The target is a HypC/HybG/HupF family hydrogenase formation chaperone from Gammaproteobacteria: MCLGVPAQIIAIADAEQQLVTVSLNGLKRDVNAACVWTETPETLLEQWVLVHVGFALAIVSEQEANETLELIQQMGCNDEIH

The starting binder is an antibody Fv: VH: QVQLQESGPGLVKPSETLSLTCTVSGFTGPIPSDHWVRQAPGKGLEWLGVIWSNGNTNYNTPFTSRLTISVDTSKNQFSLKLSSVTAADTAVYYCARERATPMLHWGQGTLVTVSS VL: EIVLTQSPDFQSVTPKEKVTITCRASQSIKTFLHWYQQKPDQSPKLLIKHASILESGIPSRFSGSGSGTDFTLTINSLEAEDAATYYCQQNVDDLWTFGQGTKLEIK

Predicted structure:
């Protein structure tokens, strides 16, 4: 079961509101990064996060993000065949 | 490391279709976006279009009627087809890969000459 | 369509001088502005991402600043190897565009 979708942080959208811009397959959106926020938010750039309902819930490794994305794609492809 | 290499004919006749392939090798991270960029001799960089691994594309406005970008994930390749070429399409063609940062990985470029 | 206009188009410079190149966007691109260096007969090379973040391996004499519509690339002490053409590029939406380029030559 996957509760979040991996996406990569590509910008600090609003440091006061703790918003970051994430990207997945060219889809960009701002998400709340309060759960992963730090004193030096530039360190979030290029990090992978699990996104759920407009929130970045956790930082994950690139390997974890790759594995999760492959699982999501496999589940979607299987559903479409049936 | 990620490496990109363009391949295809260096000479194309006017009115025909320019066709190039970019082969990607080395470690590949999360699903990236892949681009074609060209540069006419002595001119600047011109973005042509992008493809994501799910097959979605977006093309620069002047090229929407002539350009097709496609991906073959089983071969780690993506391709460019530009139809109805003229001498104005003579350029060095680059493939490039973007992963969060803008186009970080570039091929070496391949010159395509459109001439009779 | 977002147009990027660079200034100057060309500059002949002496080593160790400070060089400033500007890029202006036709509408706000936030910080989605990136700088590339291209030496003759080479592929473009990413220098600065997200307006101000230096790419790994790029000398610290390069810096970038700006947000919104006005952006600057600075070379604080020009080296001979910095002779190249410099491009700004935006990716705020699904239509990528480049500036027209700025060529730097060594006097």
């Amino acid at each position: 079961m996957c509760l979040g979708v991996p996406a990569q942080i590509i910008a600090i959208a609003d440091a006061e509101q703790q918003l970051v811009t994430v990207s997945l397959n060219g889809l960009k959106r701002d998400v709340n990064a309060a759960c992963v926020w730090t004193e030096t938010p530039e360190t979030l750039l290029e990090q992978w996060v699990l996104v759920h309902v407009g929130f970045a819930l956790a930082i994950v490794s690139e390997q974890e993000a790759n594995e999760t994305l492959e699982l999501i794609q496999q589940m979607g492809c299987n559903d479409e065949i049936h | 490391q990620v490496q990109l290499q363009e391949s295809g004919p260096g000479l194309v006749k006017p009115s025909e279709t320019l066709s190039l392939t970019c082969t990607v090798s080395g470690f590949t991270g999360p699903i990236p976006s892949d681009h074609w960029v060209r540069q006419a001799p002595g001119k600047g960089l011109e973005w042509l279009g992008v493809i994501w691994s799910n097959g979605n594309t977006n093309y620069n406005t002047p090229f929407t009627s002539r350009l097709t970008i496609s991906v073959d994930t089983s071969k780690n390749q993506f391709s460019l087809k530009l139809s109805s070429v003229t001498a104005a399409d003579t350029a060095v063609y680059y493939c490039a890969r973007e992963r969060a940062t803008p186009m970080l990985h570039w091929g070496q470029g391949t010159l395509v000459t459109v001439s009779s | 369509e977002i147009v990027l206009t660079q200034s100057p188009d060309f500059q002949s410079v002496t080593p160790k001088e400070k060089v400033t190149i500007t890029c202006r966007a036709s509408q706000s691109i936030k910080t989605f502005l990136h700088w590339y260096q291209q030496k003759p007969d080479q592929s473009p090379k990413l220098l600065i991402k997200h307006a101000s973040i230096l790419e790994s391996g790029i000398p610290s004499r390069f810096s970038g600043s700006g947000s919104g519509t006005d952006f600057t690339l600075t070379i604080n002490s020009l080296e001979a190897e910095d002779a190249a053409t410099y491009y700004c590029q935006q990716n705020v939406d699904d239509l990528w565009t480049f500036g027209q380029g700025t060529k730097l030559e060594i006097k």

The site spans the target's strands (including I10, K28, E46 and W48), loops (N25, G26, L45) and a helical stretch around E62. Binder residues carry H: or L: for the heavy or light chain, each numbered sequentially; target residues have no prefix. All structures and binding outcomes here are computed, not measured. Each round modifies the parent, the best design so far, and substitutions carry forward only where stated.

## Round 1

Problem: In CDR-H2, H:W52 lies against N25 and G26 and hydrogen-bonds to the N25 backbone. In CDR-L3, L:V92 grazes K28. What would you anticipate from H:W52Y/L:V92A?

Solution: A predicted improvement, and this becomes the parent. H:Y52 keeps the packing without the hydrogen bond, and L:A92 still grazes K28. H:S53 and H:N54 now engage N25, and H:I31 meets W48. The smaller ring may let its neighbours approach, but neither substitution can be credited alone.

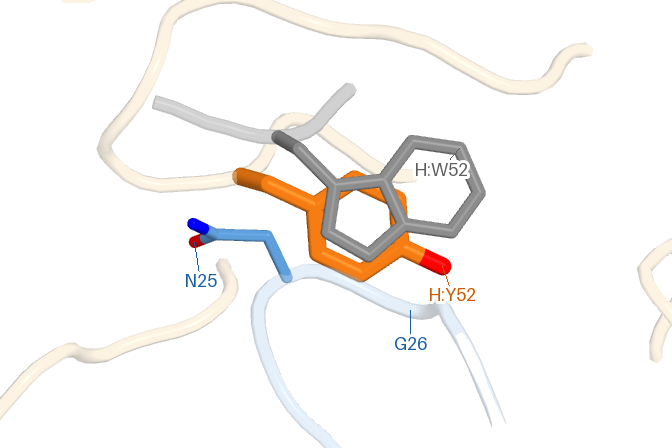
H:W52Y beside N25 and G26, with the old side chain gray, the new one orange and target residues blue. Each close-up shows one of several predicted models, with close polar atoms joined by dashes; the text goes by what most predictions agree on, which may be fewer bonds.

## Round 2

Problem: H:I31 in CDR-H1 rests on W48 and L69. Does H:I31V hurt binding?

Solution: No, predicted binding is essentially unchanged. The shorter valine only brushes N25, W48, N66 and L69, suggesting that close packing here is dispensable.

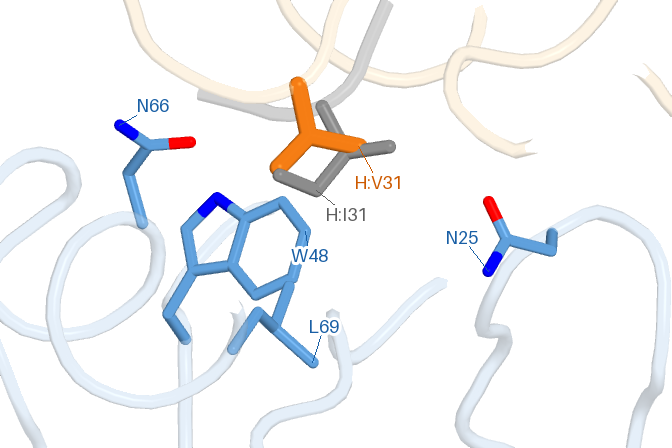
H:I31V with N25, W48, N66 and L69.

## Round 3

Problem: L:A92 hardly reaches K28. Might the L:A92T variant bind more poorly?

Solution: No; binding is expected to be similar. Threonine finds no lasting contact, so this side chain probably contributes little.

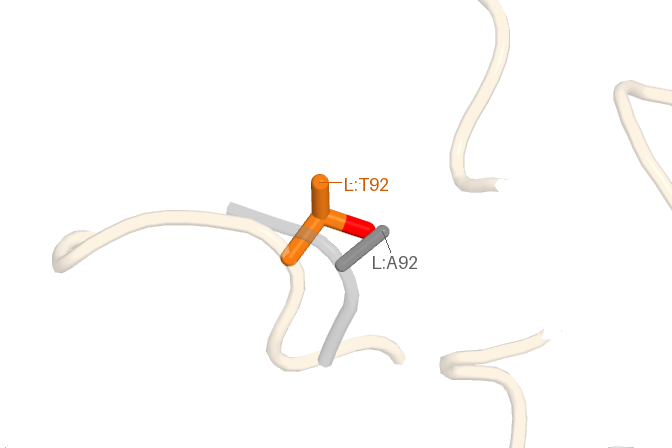
L:A92T, with no target residue near enough to draw.

## Round 4

Problem: H-bonded to the I10 backbone, L:H50 in CDR-L2 also leans on L45. After L:H50D, how well does the antibody bind?

Solution: Far less well, by prediction. No reliable pose emerges, so the new contacts are unknown. Aspartate plausibly forfeits the hydrogen bond and brings negative charge near E46.

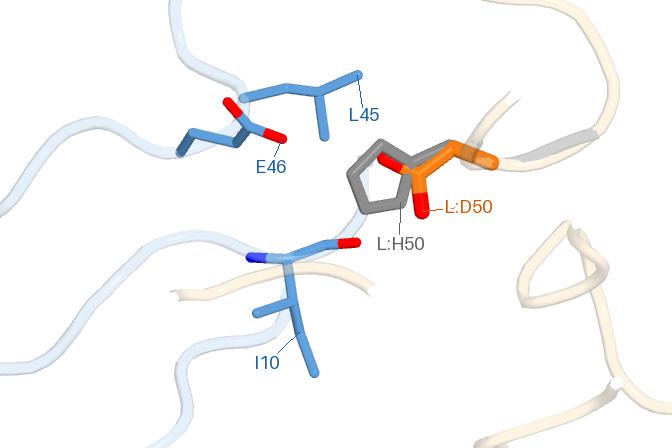
L:H50D laid onto the parent's pose, with I10, L45 and E46.

## Round 5

Problem: The framework residue L:K49 lies against E46 and forms a salt bridge with it. What would you expect if you tried L:K49I?

Solution: A large predicted decline, with no trustworthy pose. Isoleucine cannot pair with a carboxylate, which may leave E46 short of a charged partner.

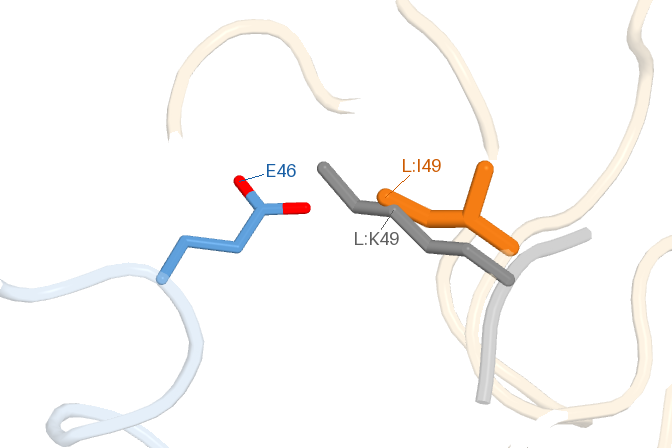
L:K49I laid onto the parent's pose, with E46.

## Round 6

Problem: H:Y52 covers N25 and G26. Does H:Y52L hurt binding?

Solution: Yes, it is predicted to. Leucine only skims N25, the pose shifts, and H:I31 loses W48 and L69. A flat aromatic ring probably fits this loop better than a branched side chain.

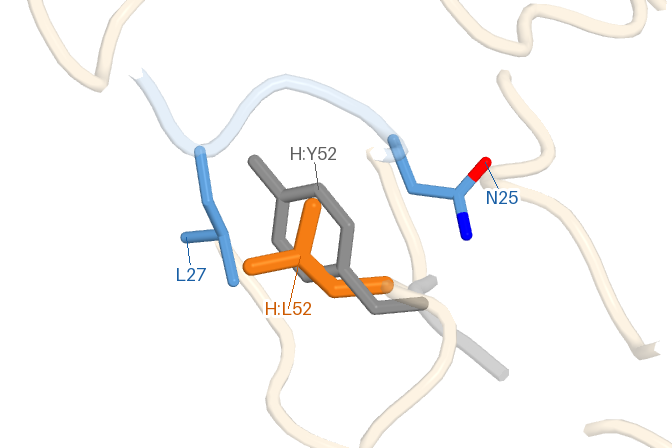
H:Y52L with N25 and L27, the parent laid onto the new pose.

## Round 7

Problem: H:P102 in CDR-H3 has no consistent target contact. Might H:P102Y be expected to weaken binding?

Solution: No; predicted binding is far better, and this becomes the parent. Tyrosine presses against E46 and hydrogen-bonds to it, while L:H50 trades its L45 packing for a hydrogen bond to E46. The long ring likely delivers a donor that proline cannot offer.

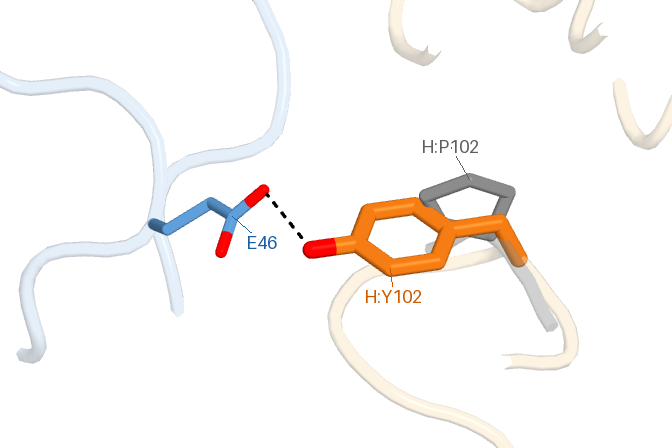
H:P102Y beside E46.

## Round 8

Problem: L:F32 in CDR-L1 contacts I10, A11, T21 and K28. How does binding fare after L:F32I?

Solution: It is predicted to be better, and this becomes the parent. Isoleucine keeps I10 and A11, and L:K30 now reaches T21 and D30. H:I31 exchanges L69 for E62, and L:H50 loses its packing against I10. A compact hydrophobic residue may fit this patch more comfortably.

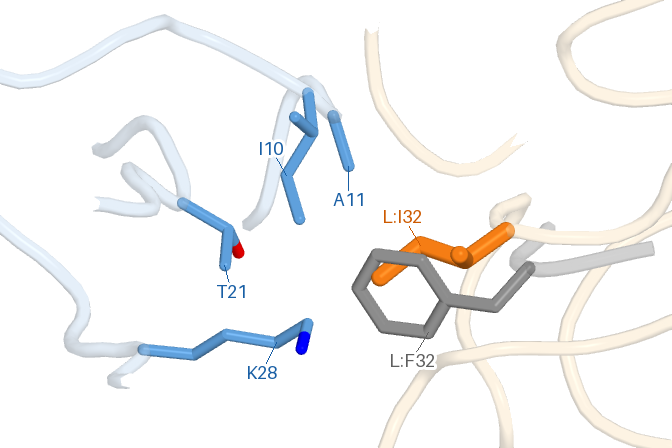
L:F32I with I10, A11, T21 and K28.

## Round 9

Problem: In CDR-H1, H:G29 grazes E62, while H:I31 sits against W48, E62, A65 and N66. What outcome would you anticipate for H:G29H/H:I31L?

Solution: Essentially no predicted change. Histidine settles against E62, and leucine adds L69 to the existing contacts. Extra packing along this helix apparently earns little.

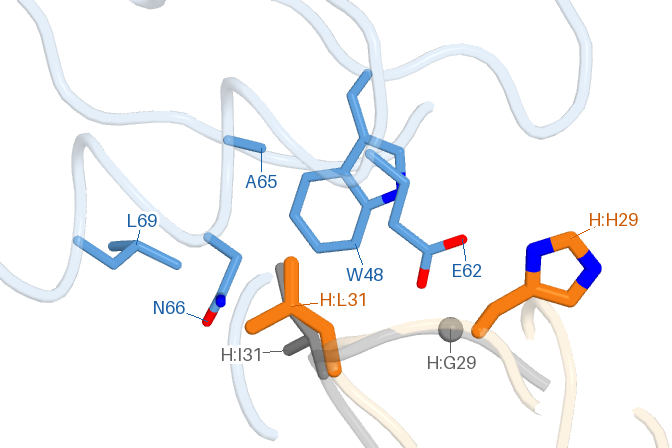
H:G29H/H:I31L with W48, E62, A65, N66 and L69.

## Round 10

Problem: H:T101 in CDR-H3 touches I10. Does H:T101S harm binding?

Solution: No, modelled binding holds about level. Serine still touches I10, L:H50 regains packing there, and H:R99 loses a salt bridge to E46. Threonine's methyl group seems unnecessary.

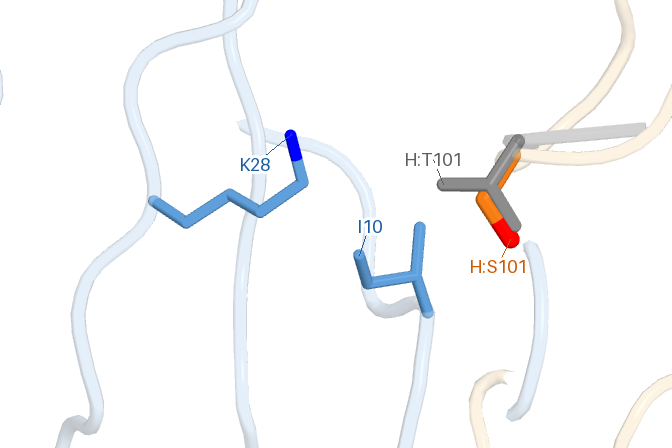
H:T101S with I10 and K28.

## Round 11

Problem: H:I31 offers a nonpolar surface to W48, E62, A65 and N66. Might H:I31Q bind more poorly?

Solution: No; similar binding is expected. Glutamine lies along W48 and L69 and hydrogen-bonds to N66. This partly polar surface seems to accept either chemistry.

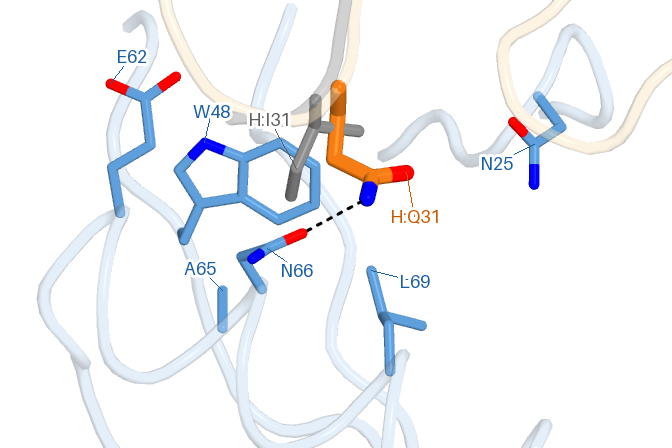
H:I31Q with N25, W48, E62, A65, N66 and L69.

## Round 12

Problem: H:G29 scarcely meets E62, and H:N54 in CDR-H2 rests on N25. After H:G29H/H:N54Q, how well does the antibody bind?

Solution: About as well as before, by prediction. Each new residue packs against and hydrogen-bonds to its respective partner, but L:H50 loses its bond to the I10 backbone. The gains and loss may cancel.

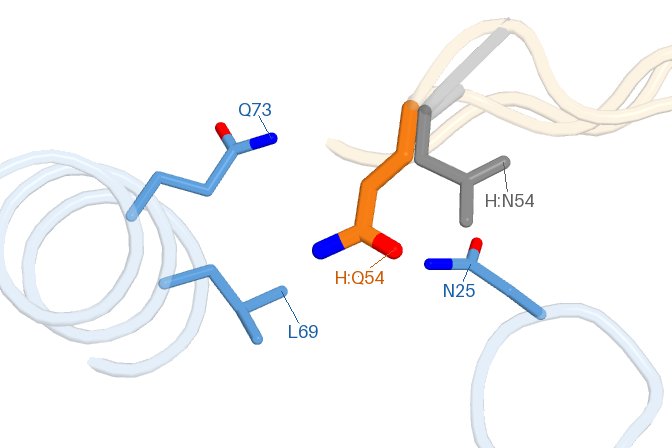
H:N54Q with N25, L69 and Q73.

## Round 13

Problem: H:Y102 holds E46 through packing and a hydrogen bond. What would you anticipate from H:Y102N?

Solution: A large predicted decline. Asparagine makes no stable contact. H:R99 loses its E46 salt bridge and L:N91 a hydrogen bond to K28, although H:T101 gains one to Q8. Asparagine can donate hydrogen bonds, but is probably too short to reach E46.

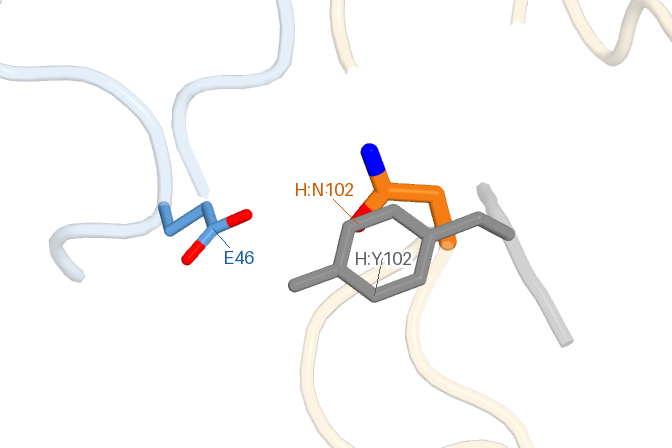
H:Y102N beside E46.

## Round 14

Problem: H:A100 in CDR-H3 sits against E46. Does H:A100S hurt binding?

Solution: No, computed binding is much the same. Serine keeps that contact, and its hydroxyl seems to add nothing useful.

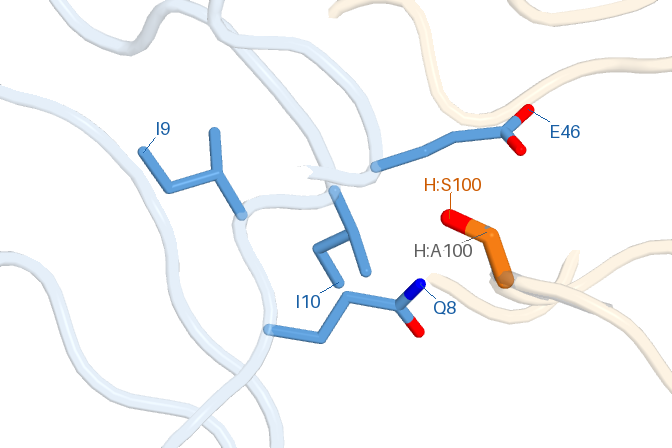
H:A100S with Q8, I9, I10 and E46.

## Round 15

Problem: L:K30 in CDR-L1 hydrogen-bonds to T21 and forms a salt bridge with D30. Might L:K30S weaken binding?

Solution: No; binding is predicted to be similar, although serine loses both interactions and merely brushes A11 and I12. The contacts do not explain this; perhaps water readily replaces the lysine.

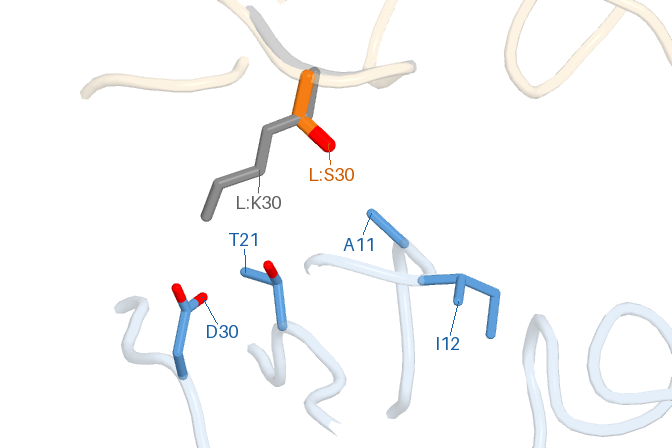
L:K30S with A11, I12, T21 and D30.

## Round 16

Problem: H:I31 contacts W48, E62, A65 and N66, while L:I53 in CDR-L2 skims L45. How well does the H:I31N/L:I53F variant bind?

Solution: It is expected to bind about as well as the parent. Asparagine hydrogen-bonds to N25 and touches W48 and L69, phenylalanine lies against E42 and L45, and H:P30 gains W48. These contacts may be peripheral, or their effects may offset.

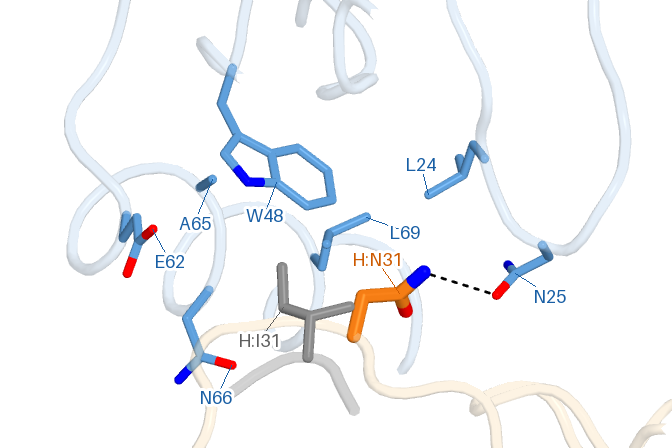
H:I31N with L24, N25, W48, E62, A65, N66 and L69.

## Round 17

Problem: H:Y102 and L:H50 both hydrogen-bond to E46, and L:H50 also engages L45 and the I10 backbone. What would you expect from H:Y102N/L:H50M?

Solution: A large predicted decline. The pose shifts: asparagine bonds to E62, and methionine lies against I10 and E46. CDR-H1 slides from W48 and E62 toward N25, L69 and E70. Losing donors to E46 is a likely cause, but H:Y102N alone already scores far worse, so methionine's share is unknown.

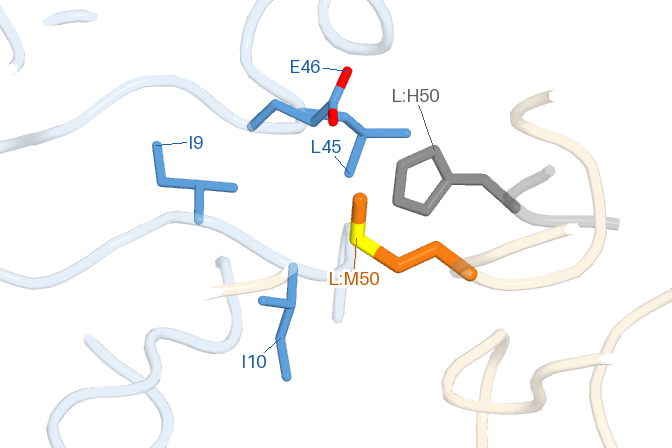
L:H50M with I9, I10, L45 and E46.

## What the predictions favor

The best design carries H:W52Y/H:P102Y/L:F32I/L:V92A and is predicted to bind far better than the start: VH: QVQLQESGPGLVKPSETLSLTCTVSGFTGPIPSDHWVRQAPGKGLEWLGVIYSNGNTNYNTPFTSRLTISVDTSKNQFSLKLSSVTAADTAVYYCARERATYMLHWGQGTLVTVSS VL: EIVLTQSPDFQSVTPKEKVTITCRASQSIKTILHWYQQKPDQSPKLLIKHASILESGIPSRFSGSGSGTDFTLTINSLEAEDAATYYCQQNADDLWTFGQGTKLEIK

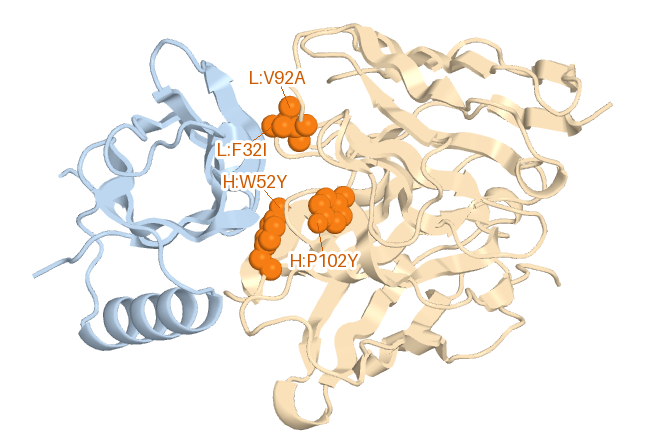
The final complex, with the target pale blue, the binder pale orange and side chains that differ from the start as orange spheres.

Above all, the predictions favor surrounding E46 with hydrogen-bond donors and positive charge: the long aromatic H:Y102, the cationic L:K49, and L:H50, which also bonds to the I10 backbone. They also favor an aromatic ring at H:52 against N25 and G26, and a compact hydrophobic residue at L:32 against I10 and A11.

H:31 accepts both aliphatic and amide side chains, and the substitutions tried at H:29, H:54, H:100, H:101, L:30 and L:53 leave predicted binding about level, as does threonine at L:92. The changes to avoid are an acid at L:50, a nonpolar replacement for L:K49, a short side chain at H:102 and loss of the ring at H:52.